# A minibinder against the strands and loops of a Nocardiopsaceae regulatory protein

The surface this binder covers is a stretch of beta strands bearing small and branched hydrophobic side chains, bordered by loops that carry both polar and nonpolar groups. It belongs to a regulatory protein from Nocardiopsaceae, and the 86-residue minibinder meets it largely with strands of its own. Every structure and binding effect described here is computed, not measured.

Target sequence: MRSIPVDTSQMVFIAAGSPRPKVKDRQTGEIKYNADGSPMWQLKVLAQVEDNDAETLLVSFPATNAITARLGTPLTVQGLTAIPWETNGRHGVAFSASSIAPLDLRRAAE

Starting binder: NNYEDDELFVANVKDSKGKSVLVVLVHFREDGKWYNLIFLIRGTKIVPFGVEVKGKQSEKELHDFLKDFLEKKGLDAKKMKLKKVN

Backbone model:
């Protein structure tokens, strides 16, 4: 399935959980790594587009270290892509980003 | 910091002109005190507020707190439904 770039210019993101290492296999706990060798992480985020109801997304992203974002922290999400999938009659959308970082509210509010 | 006690809630309300406002409420403890951090979100604009509260609040208490807070800001919270995210 192909990845679809998401325009985030009209979106708001809020940390809705703590970052956790992304695993290849839940039984073994083996960590997934990005092509550049960085560990992959997953973070639950609350996302809102314009006037729509906010939705919780699970976003995968590479980072050398776990980002520090307290629950409810507004976030900058760069390079967001949607990856539609279908398996055995089930379907959904996986999300990945190039980076996630805390948003500086002092600058955003000015 | 240990974030295990933090609770995140959301609600949608309307302003006096009928426009949607997303409300994010974080209930958390810091340095032995309890707080509610509220974000009012209109489009991509985020306005933060912080309020110290007496102690850990139940979901009913958080709902009542937020309803009162929003009504004091001139927002219509009569039909507000608080939804826990975490």

Each round mutates the baseline, the best binder so far, beginning with this starting sequence.

## The strand face and its flanking loops

Round 1 changes aspartate 6 to lysine, asparagine 12 to histidine, isoleucine 41 to phenylalanine and isoleucine 46 to lysine. Asp6 forms a salt bridge with target Arg70 and touches Leu71, while Asn12 grazes target Gln48 and Asp53. Both isoleucines rest on target Val12, with Ile46 also reaching Pro74. In brief, predicted binding is far worse. The variant cannot be placed reliably; lysine facing arginine and a charge on a nonpolar patch are both plausible causes.

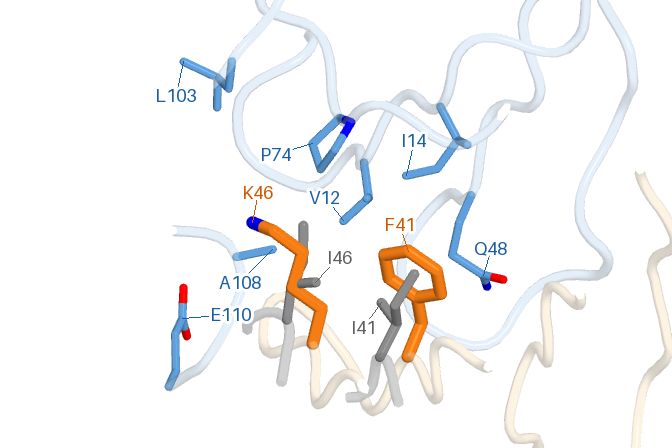
Isoleucine 46 to lysine and isoleucine 41 to phenylalanine near target Val12, Ile14 and Pro74, with old side chains gray, new ones orange and target residues blue. The close-ups each come from a single predicted structure, whose polar contacts are dashed; the text follows the consensus of the predictions, so the two can differ.

Round 2 takes leucine 8 to isoleucine, arginine 29 to aspartate, isoleucine 41 to leucine and threonine 44 to arginine. Leu8 lies against target Ala16 and Leu71, and Arg29 makes a backbone hydrogen bond to target Arg70. Ile41 and Thr44 share target Val12, with Thr44 also meeting Gln10. Given these mutations, the binder will likely bind far worse. No dependable complex emerges, so I cannot assign blame.

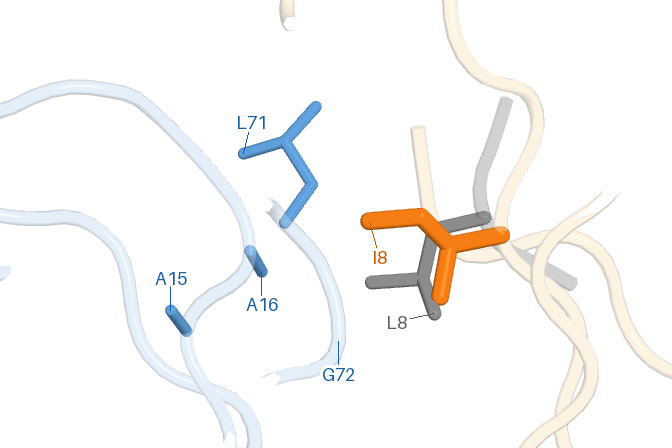
Leucine 8 to isoleucine beside target Ala16 and Leu71.

Round 3 changes phenylalanine 39 to aspartate, replacing a third-strand ring that sits on target Pro74. Against the baseline, it likely ties on binding and is not kept. Aspartate only skims target Gly72 and Pro74, and binder Ile46 loses target Val12. The ring appears dispensable here.

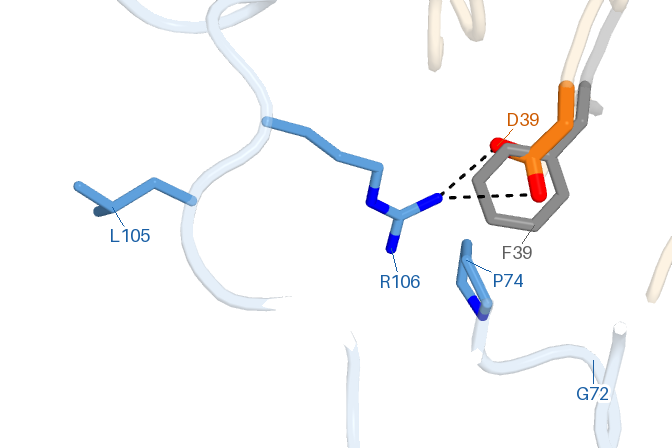
Phenylalanine 39 to aspartate near target Gly72 and Pro74.

Round 4 changes asparagine 86 to tyrosine at the binder's C terminus, which brushes target Leu71. This variant is predicted to lose affinity. Yet tyrosine settles against Leu71, and binder Ile41 gains target Ile14, so the contacts do not explain the loss.

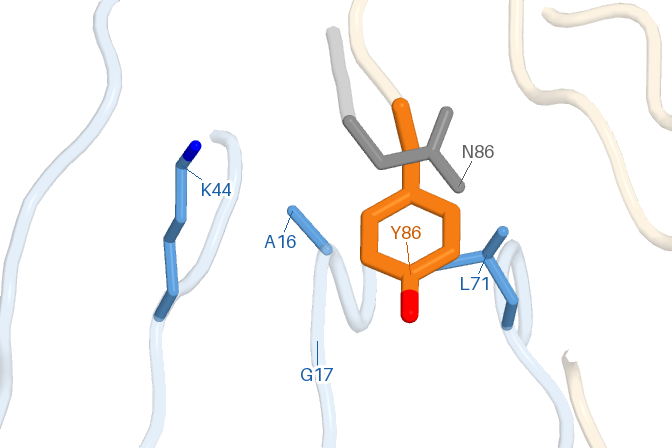
Asparagine 86 to tyrosine near target Lys44 and Leu71.

## The binder's second strand and its neighbours

Round 5 combines tyrosine 3 to glutamate, serine 20 to alanine, valine 24 to leucine and glutamate 30 to tryptophan. Tyr3 leans on target Arg70, with which Glu30 forms a salt bridge. Ser20 meets target Asp51, and Val24 grazes target Ile14 and Leu46. The variant is expected to bind more weakly. Its placement is uncertain, but replacing those Arg70 partners may contribute.

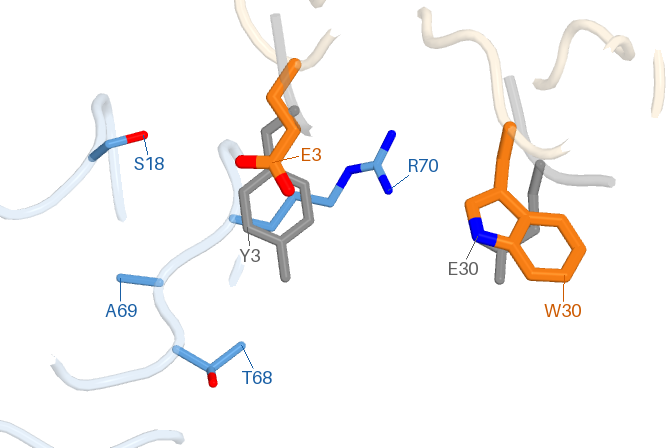
Tyrosine 3 to glutamate and glutamate 30 to tryptophan around target Arg70.

Round 6 changes aspartate 6 to glutamine, serine 20 to asparagine, leucine 22 to glutamine and valine 26 to aspartate. Asp6 pairs with target Arg70, Ser20 meets target Asp51, Leu22 covers target Gln48 and Ala54, and Val26 skims target Leu71 and Gly72. My summary of the prediction: much worse. Without a trustworthy structure, I can only suspect the missing salt bridge and the more polar strand.

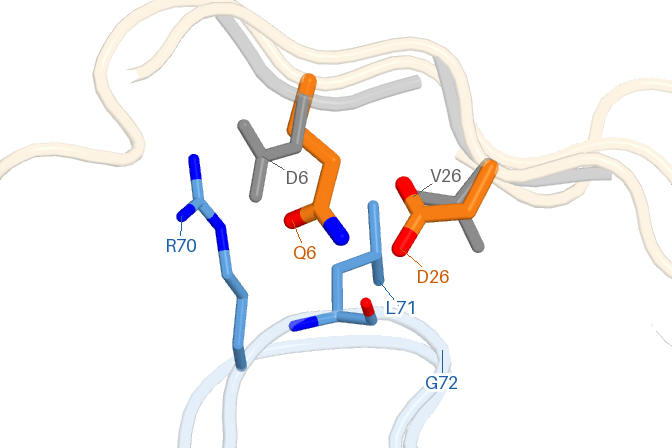
Aspartate 6 to glutamine and valine 26 to aspartate, laid onto the earlier design's pose, near target Arg70, Leu71 and Gly72.

Round 7 takes leucine 22 to tyrosine, valine 26 to leucine, arginine 29 to glutamine and valine 85 to leucine. The first three span the target from Gln48 to the Arg70 loop, while fifth-strand Val85 lightly contacts target Ala16, Lys44 and Thr56. With this set, the binder will likely bind far less well. No clear binding mode appears, though three enlarged side chains could crowd the interface.

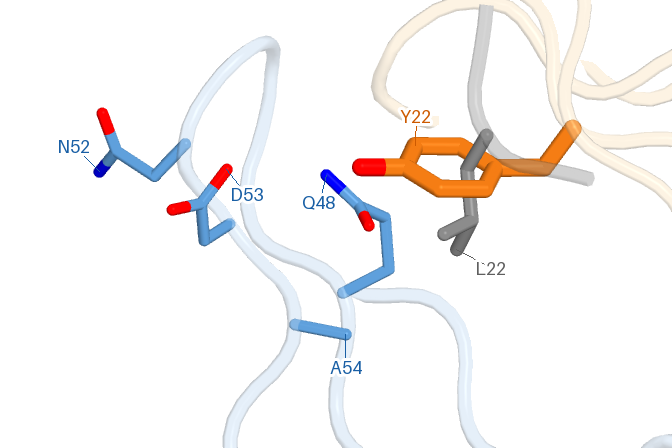
Leucine 22 to tyrosine near target Gln48 and Ala54.

Round 8 changes only valine 24 to tryptophan, where the valine just reaches target Ile14 and Leu46. Against the baseline, it likely loses heavily on binding. The binder has no convincing position on the target. I infer that the indole is too large: light contact need not mean spare room.

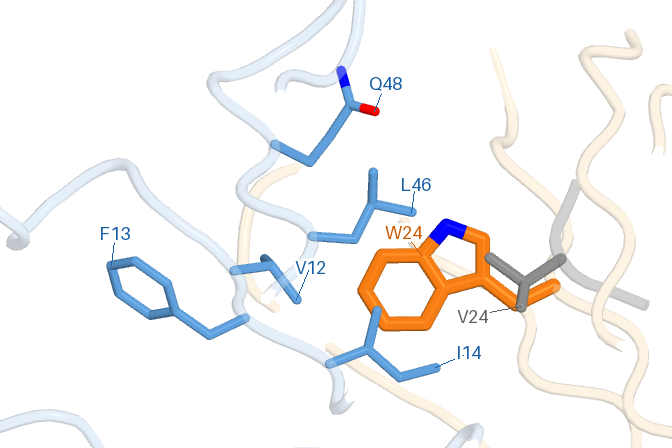
Valine 24 to tryptophan opposite target Ile14 and Leu46.

Round 9 brings valine 10 to leucine, leucine 22 to arginine, valine 26 to phenylalanine and arginine 29 to alanine. First-strand Val10 rests on target Leu46; the others face target Gln48, Ala54 and the Arg70 loop. Predicted binding drops sharply. The geometry is unresolved, leaving added bulk and the charge at position 22 as possible reasons.

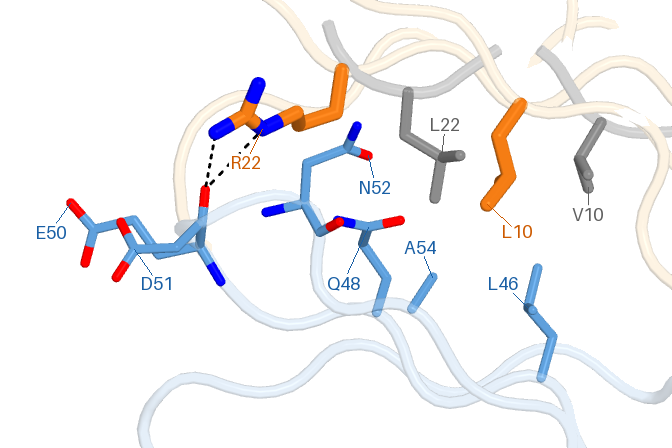
Leucine 22 to arginine and valine 10 to leucine near target Leu46, Gln48 and Ala54.

Round 10 changes leucine 22 to phenylalanine, over target Gln48 and Ala54. The variant is predicted to gain affinity and becomes the baseline. Phenylalanine keeps both partners, and binder Leu8 picks up target Gly72. A flat, nonpolar ring probably covers this patch more fully than leucine does.

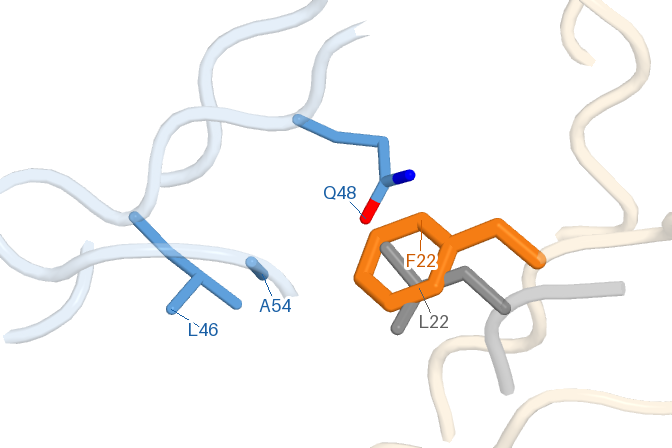
Leucine 22 to phenylalanine near target Leu46, Gln48 and Ala54.

Round 11 combines tyrosine 3 to glutamine, phenylalanine 22 to tryptophan, leucine 37 to phenylalanine and asparagine 86 to aspartate. Tyr3 contacts target Arg70, Phe22 target Gln48 and Ala54, and Asn86 target Leu71; Leu37 has no consistent partner. In a word, the prediction is worse. Gln3 hydrogen-bonds to target Ser18, Asp86 makes a backbone hydrogen bond to target Lys44, and Phe37 brushes target Ala108. However, binder Trp22, Leu8 and Thr44 lose target Ala54, Gly72 and Val12, respectively. The new hydrogen bonds apparently do not repay the lost packing.

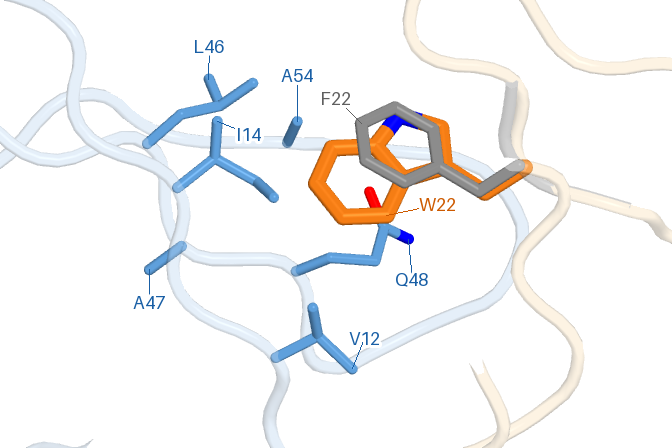
Phenylalanine 22 to tryptophan near target Leu46, Gln48 and Ala54.

Round 12 changes serine 20 to arginine, arginine 29 to tyrosine, glutamate 30 to leucine and isoleucine 41 to methionine. Here Ser20 hydrogen-bonds to target Asp51, Arg29 and Glu30 engage target Arg70, and Ile41 covers target Val12. So mutated, the binder will likely bind much worse. There is no reliable arrangement to inspect, although the Glu30 salt bridge is necessarily gone, as in round 5.

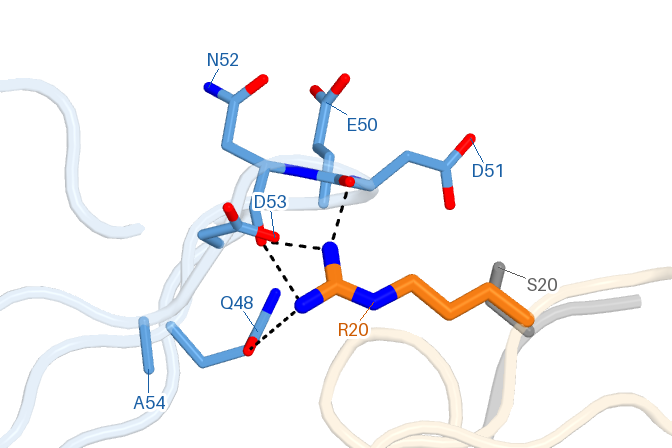
Serine 20 to arginine near target Glu50, Asp51 and Asp53.

## Around target Val12 and Gly72

Round 13 trims isoleucine 41 to valine, on the third strand against target Val12. It likely ties with the baseline on binding, and isoleucine stays. Valine still reaches Val12, suggesting that the extra carbon contributes little.

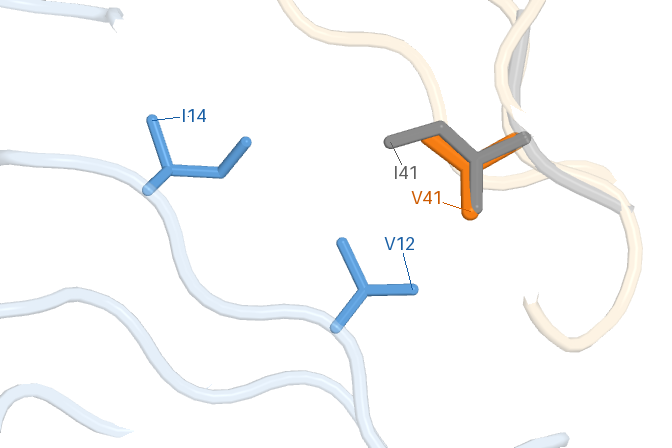
Isoleucine 41 to valine beside target Val12 and Ile14.

Round 14 extends valine 26 to isoleucine, at a position that now rests against target Gly72. Computed binding stays about level, and valine is retained. Isoleucine makes the same contact, so the added carbon seems tolerated without finding a new partner.

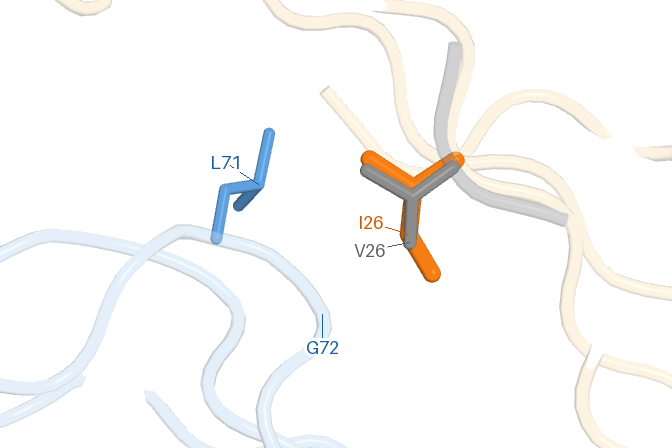
Valine 26 to isoleucine beside target Leu71 and Gly72.

Round 15 changes isoleucine 41 to tyrosine, again over target Val12. This variant is expected to lose affinity. Tyr41 keeps Val12, and both it and binder Phe22 reach target Ile14, but binder Asp6 loses its packing against target Arg70. Perhaps the larger ring shifts the binder at the expense of that loop.

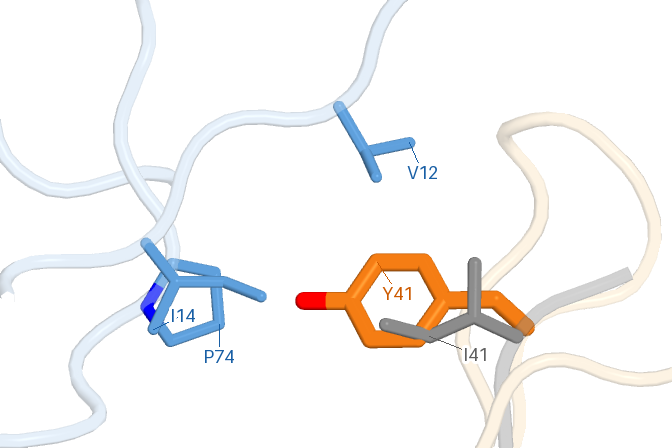
Isoleucine 41 to tyrosine near target Val12, Ile14 and Pro74.

Round 16 takes phenylalanine 22 to threonine, isoleucines 41 and 46 to leucine, and valine 85 to threonine. Phe22 covers target Gln48 and Ala54, the isoleucines between them cover target Val12 and Pro74, and Val85 meets target Leu46. The predicted verdict: far worse. Thr22 hydrogen-bonds to Gln48 but leaves Ala54, both leucines reach target Ile14, and Thr85 trades Leu46 for a backbone hydrogen bond to target Lys44. Binder Val10 closes on Leu46, while binder Asp6 and Leu8 lose packing. Removing the Phe22 ring may matter, but its effect is not isolated.

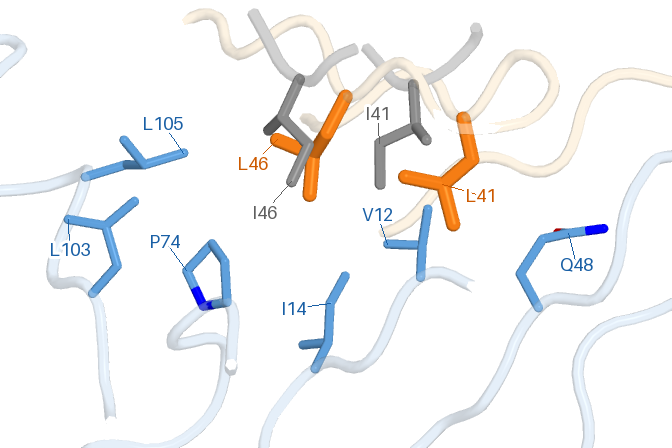
Isoleucines 46 and 41 to leucine near target Val12, Ile14, Gln48 and Pro74.

## From target Gln10 across to Arg70

Round 17 changes threonine 44 to tyrosine, in the binder loop lying against target Gln10 and Val12. Given tyrosine, the binder will likely bind far worse. The new residue only grazes target Ser9, Gln10 and Val12, suggesting that it cannot tuck in as a compact side chain does.

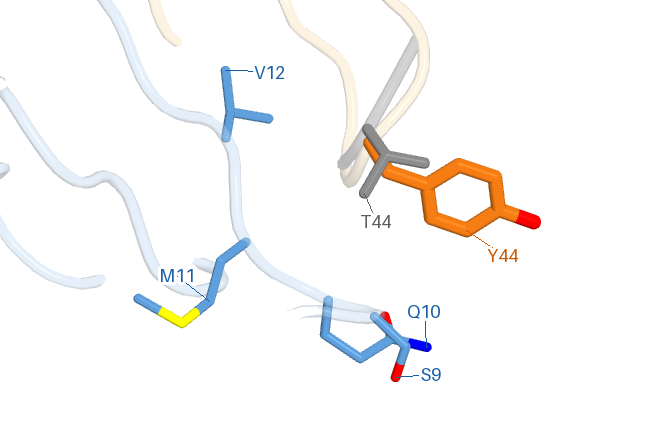
Threonine 44 to tyrosine near target Ser9, Gln10 and Val12.

Round 18 combines tyrosine 3 to tryptophan, valine 10 to tyrosine, phenylalanine 39 to methionine and threonine 44 to isoleucine. Tyr3 leans on target Arg70, Val10 skims target Leu46, Phe39 covers target Pro74 and Leu105, and Thr44 meets target Gln10 and Val12. Against the baseline, the set likely wins on binding, and all four mutations carry forward.

Trp3 adds target Thr68, Tyr10 lies across target Leu46 and Ala54, and Met39 and Ile44 keep their predecessors' partners. Binder Leu8 swaps target Gly72 for Ile14, Phe22 gains target Leu46, and Asn86 exchanges target Leu71 for a backbone hydrogen bond to Lys44. Broader aromatic coverage is a plausible reason, though no single mutation can take the credit.

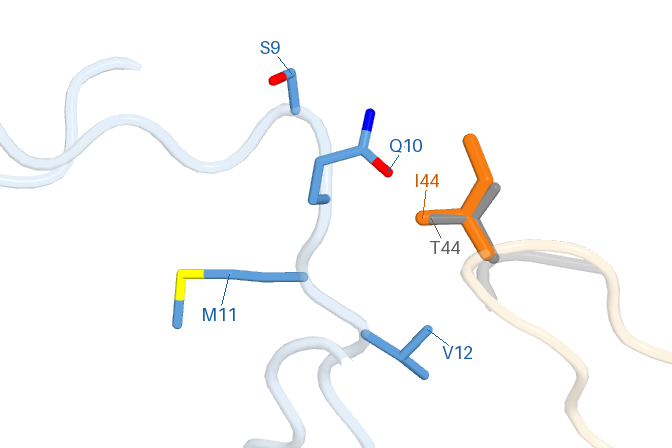
Threonine 44 to isoleucine near target Gln10 and Val12.

Round 19 changes serine 20 to asparagine, phenylalanine 22 to threonine, valine 26 to phenylalanine and isoleucine 44 to threonine. Ser20 brushes target Asp51, and Val26 skims target Leu71, Gly72 and Arg106. Phe22 covers target Leu46, Gln48 and Ala54, and Ile44 meets target Gln10 and Val12. Modelled binding falls steeply. Asn20 hydrogen-bonds to target Gln48, Asp51 and Asn52, Thr22 also bonds to Gln48, and Phe26 lies against target Arg70 and Leu71. But Thr22 loses Leu46, Thr44 loses Val12, and binder Leu8 and Val24 leave target Ile14. Again, polar contacts seem a poor exchange for hydrophobic packing.

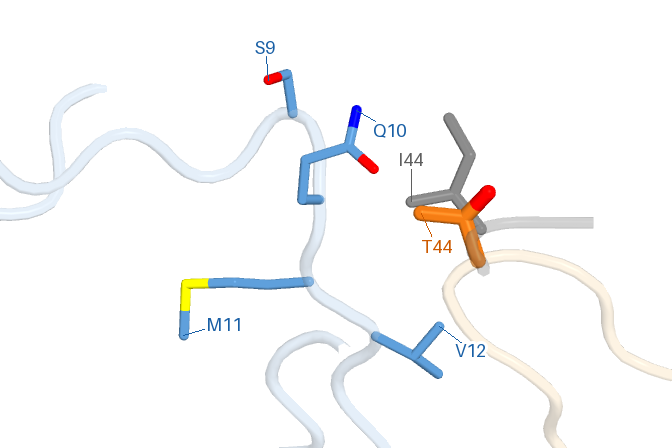
Isoleucine 44 to threonine near target Gln10 and Val12.

## The interface as a whole

The best design is that of round 18, predicted to bind far better than the start. It differs from the start by Trp3, Tyr10, Phe22, Met39 and Ile44.

Final binder: NNWEDDELFYANVKDSKGKSVFVVLVHFREDGKWYNLIMLIRGIKIVPFGVEVKGKQSEKELHDFLKDFLEKKGLDAKKMKLKKVN

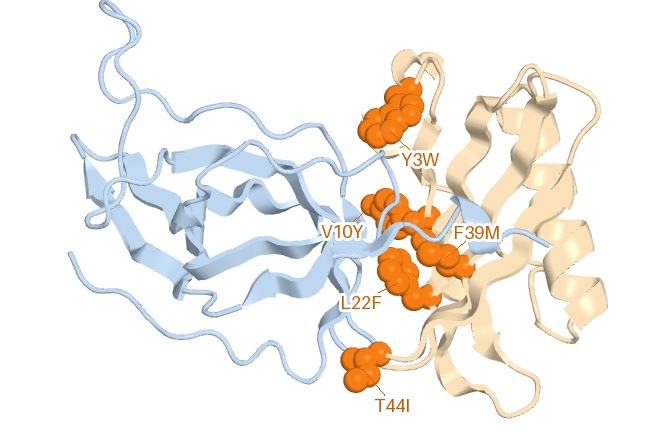
The whole final complex, with the target pale blue, the binder pale orange and side chains that differ from the start as orange spheres.

The predictions favor a closely fitted, largely nonpolar face over the target's strands. Phenylalanine at binder position 22, covering target Leu46, Gln48 and Ala54, has the clearest support; Tyr10 and Trp3 are supported only as part of a group. Binder Leu8, Val24 and Val85 supply aliphatic packing around target Ile14, Ala16 and Leu46. Compact, branched residues suit binder positions 41 and 44 over target Val12, while binder Ile46 and the more permissive position 39 cover target Pro74. At target Arg70, the favored design keeps acidic residues at binder positions 6 and 30 and the backbone hydrogen bond from position 29.

The predictions argue against large aromatics at binder positions 24, 41, 44 and 86. Less directly, they disfavor removing the acids around target Arg70 or giving up central hydrophobic packing for hydrogen bonds.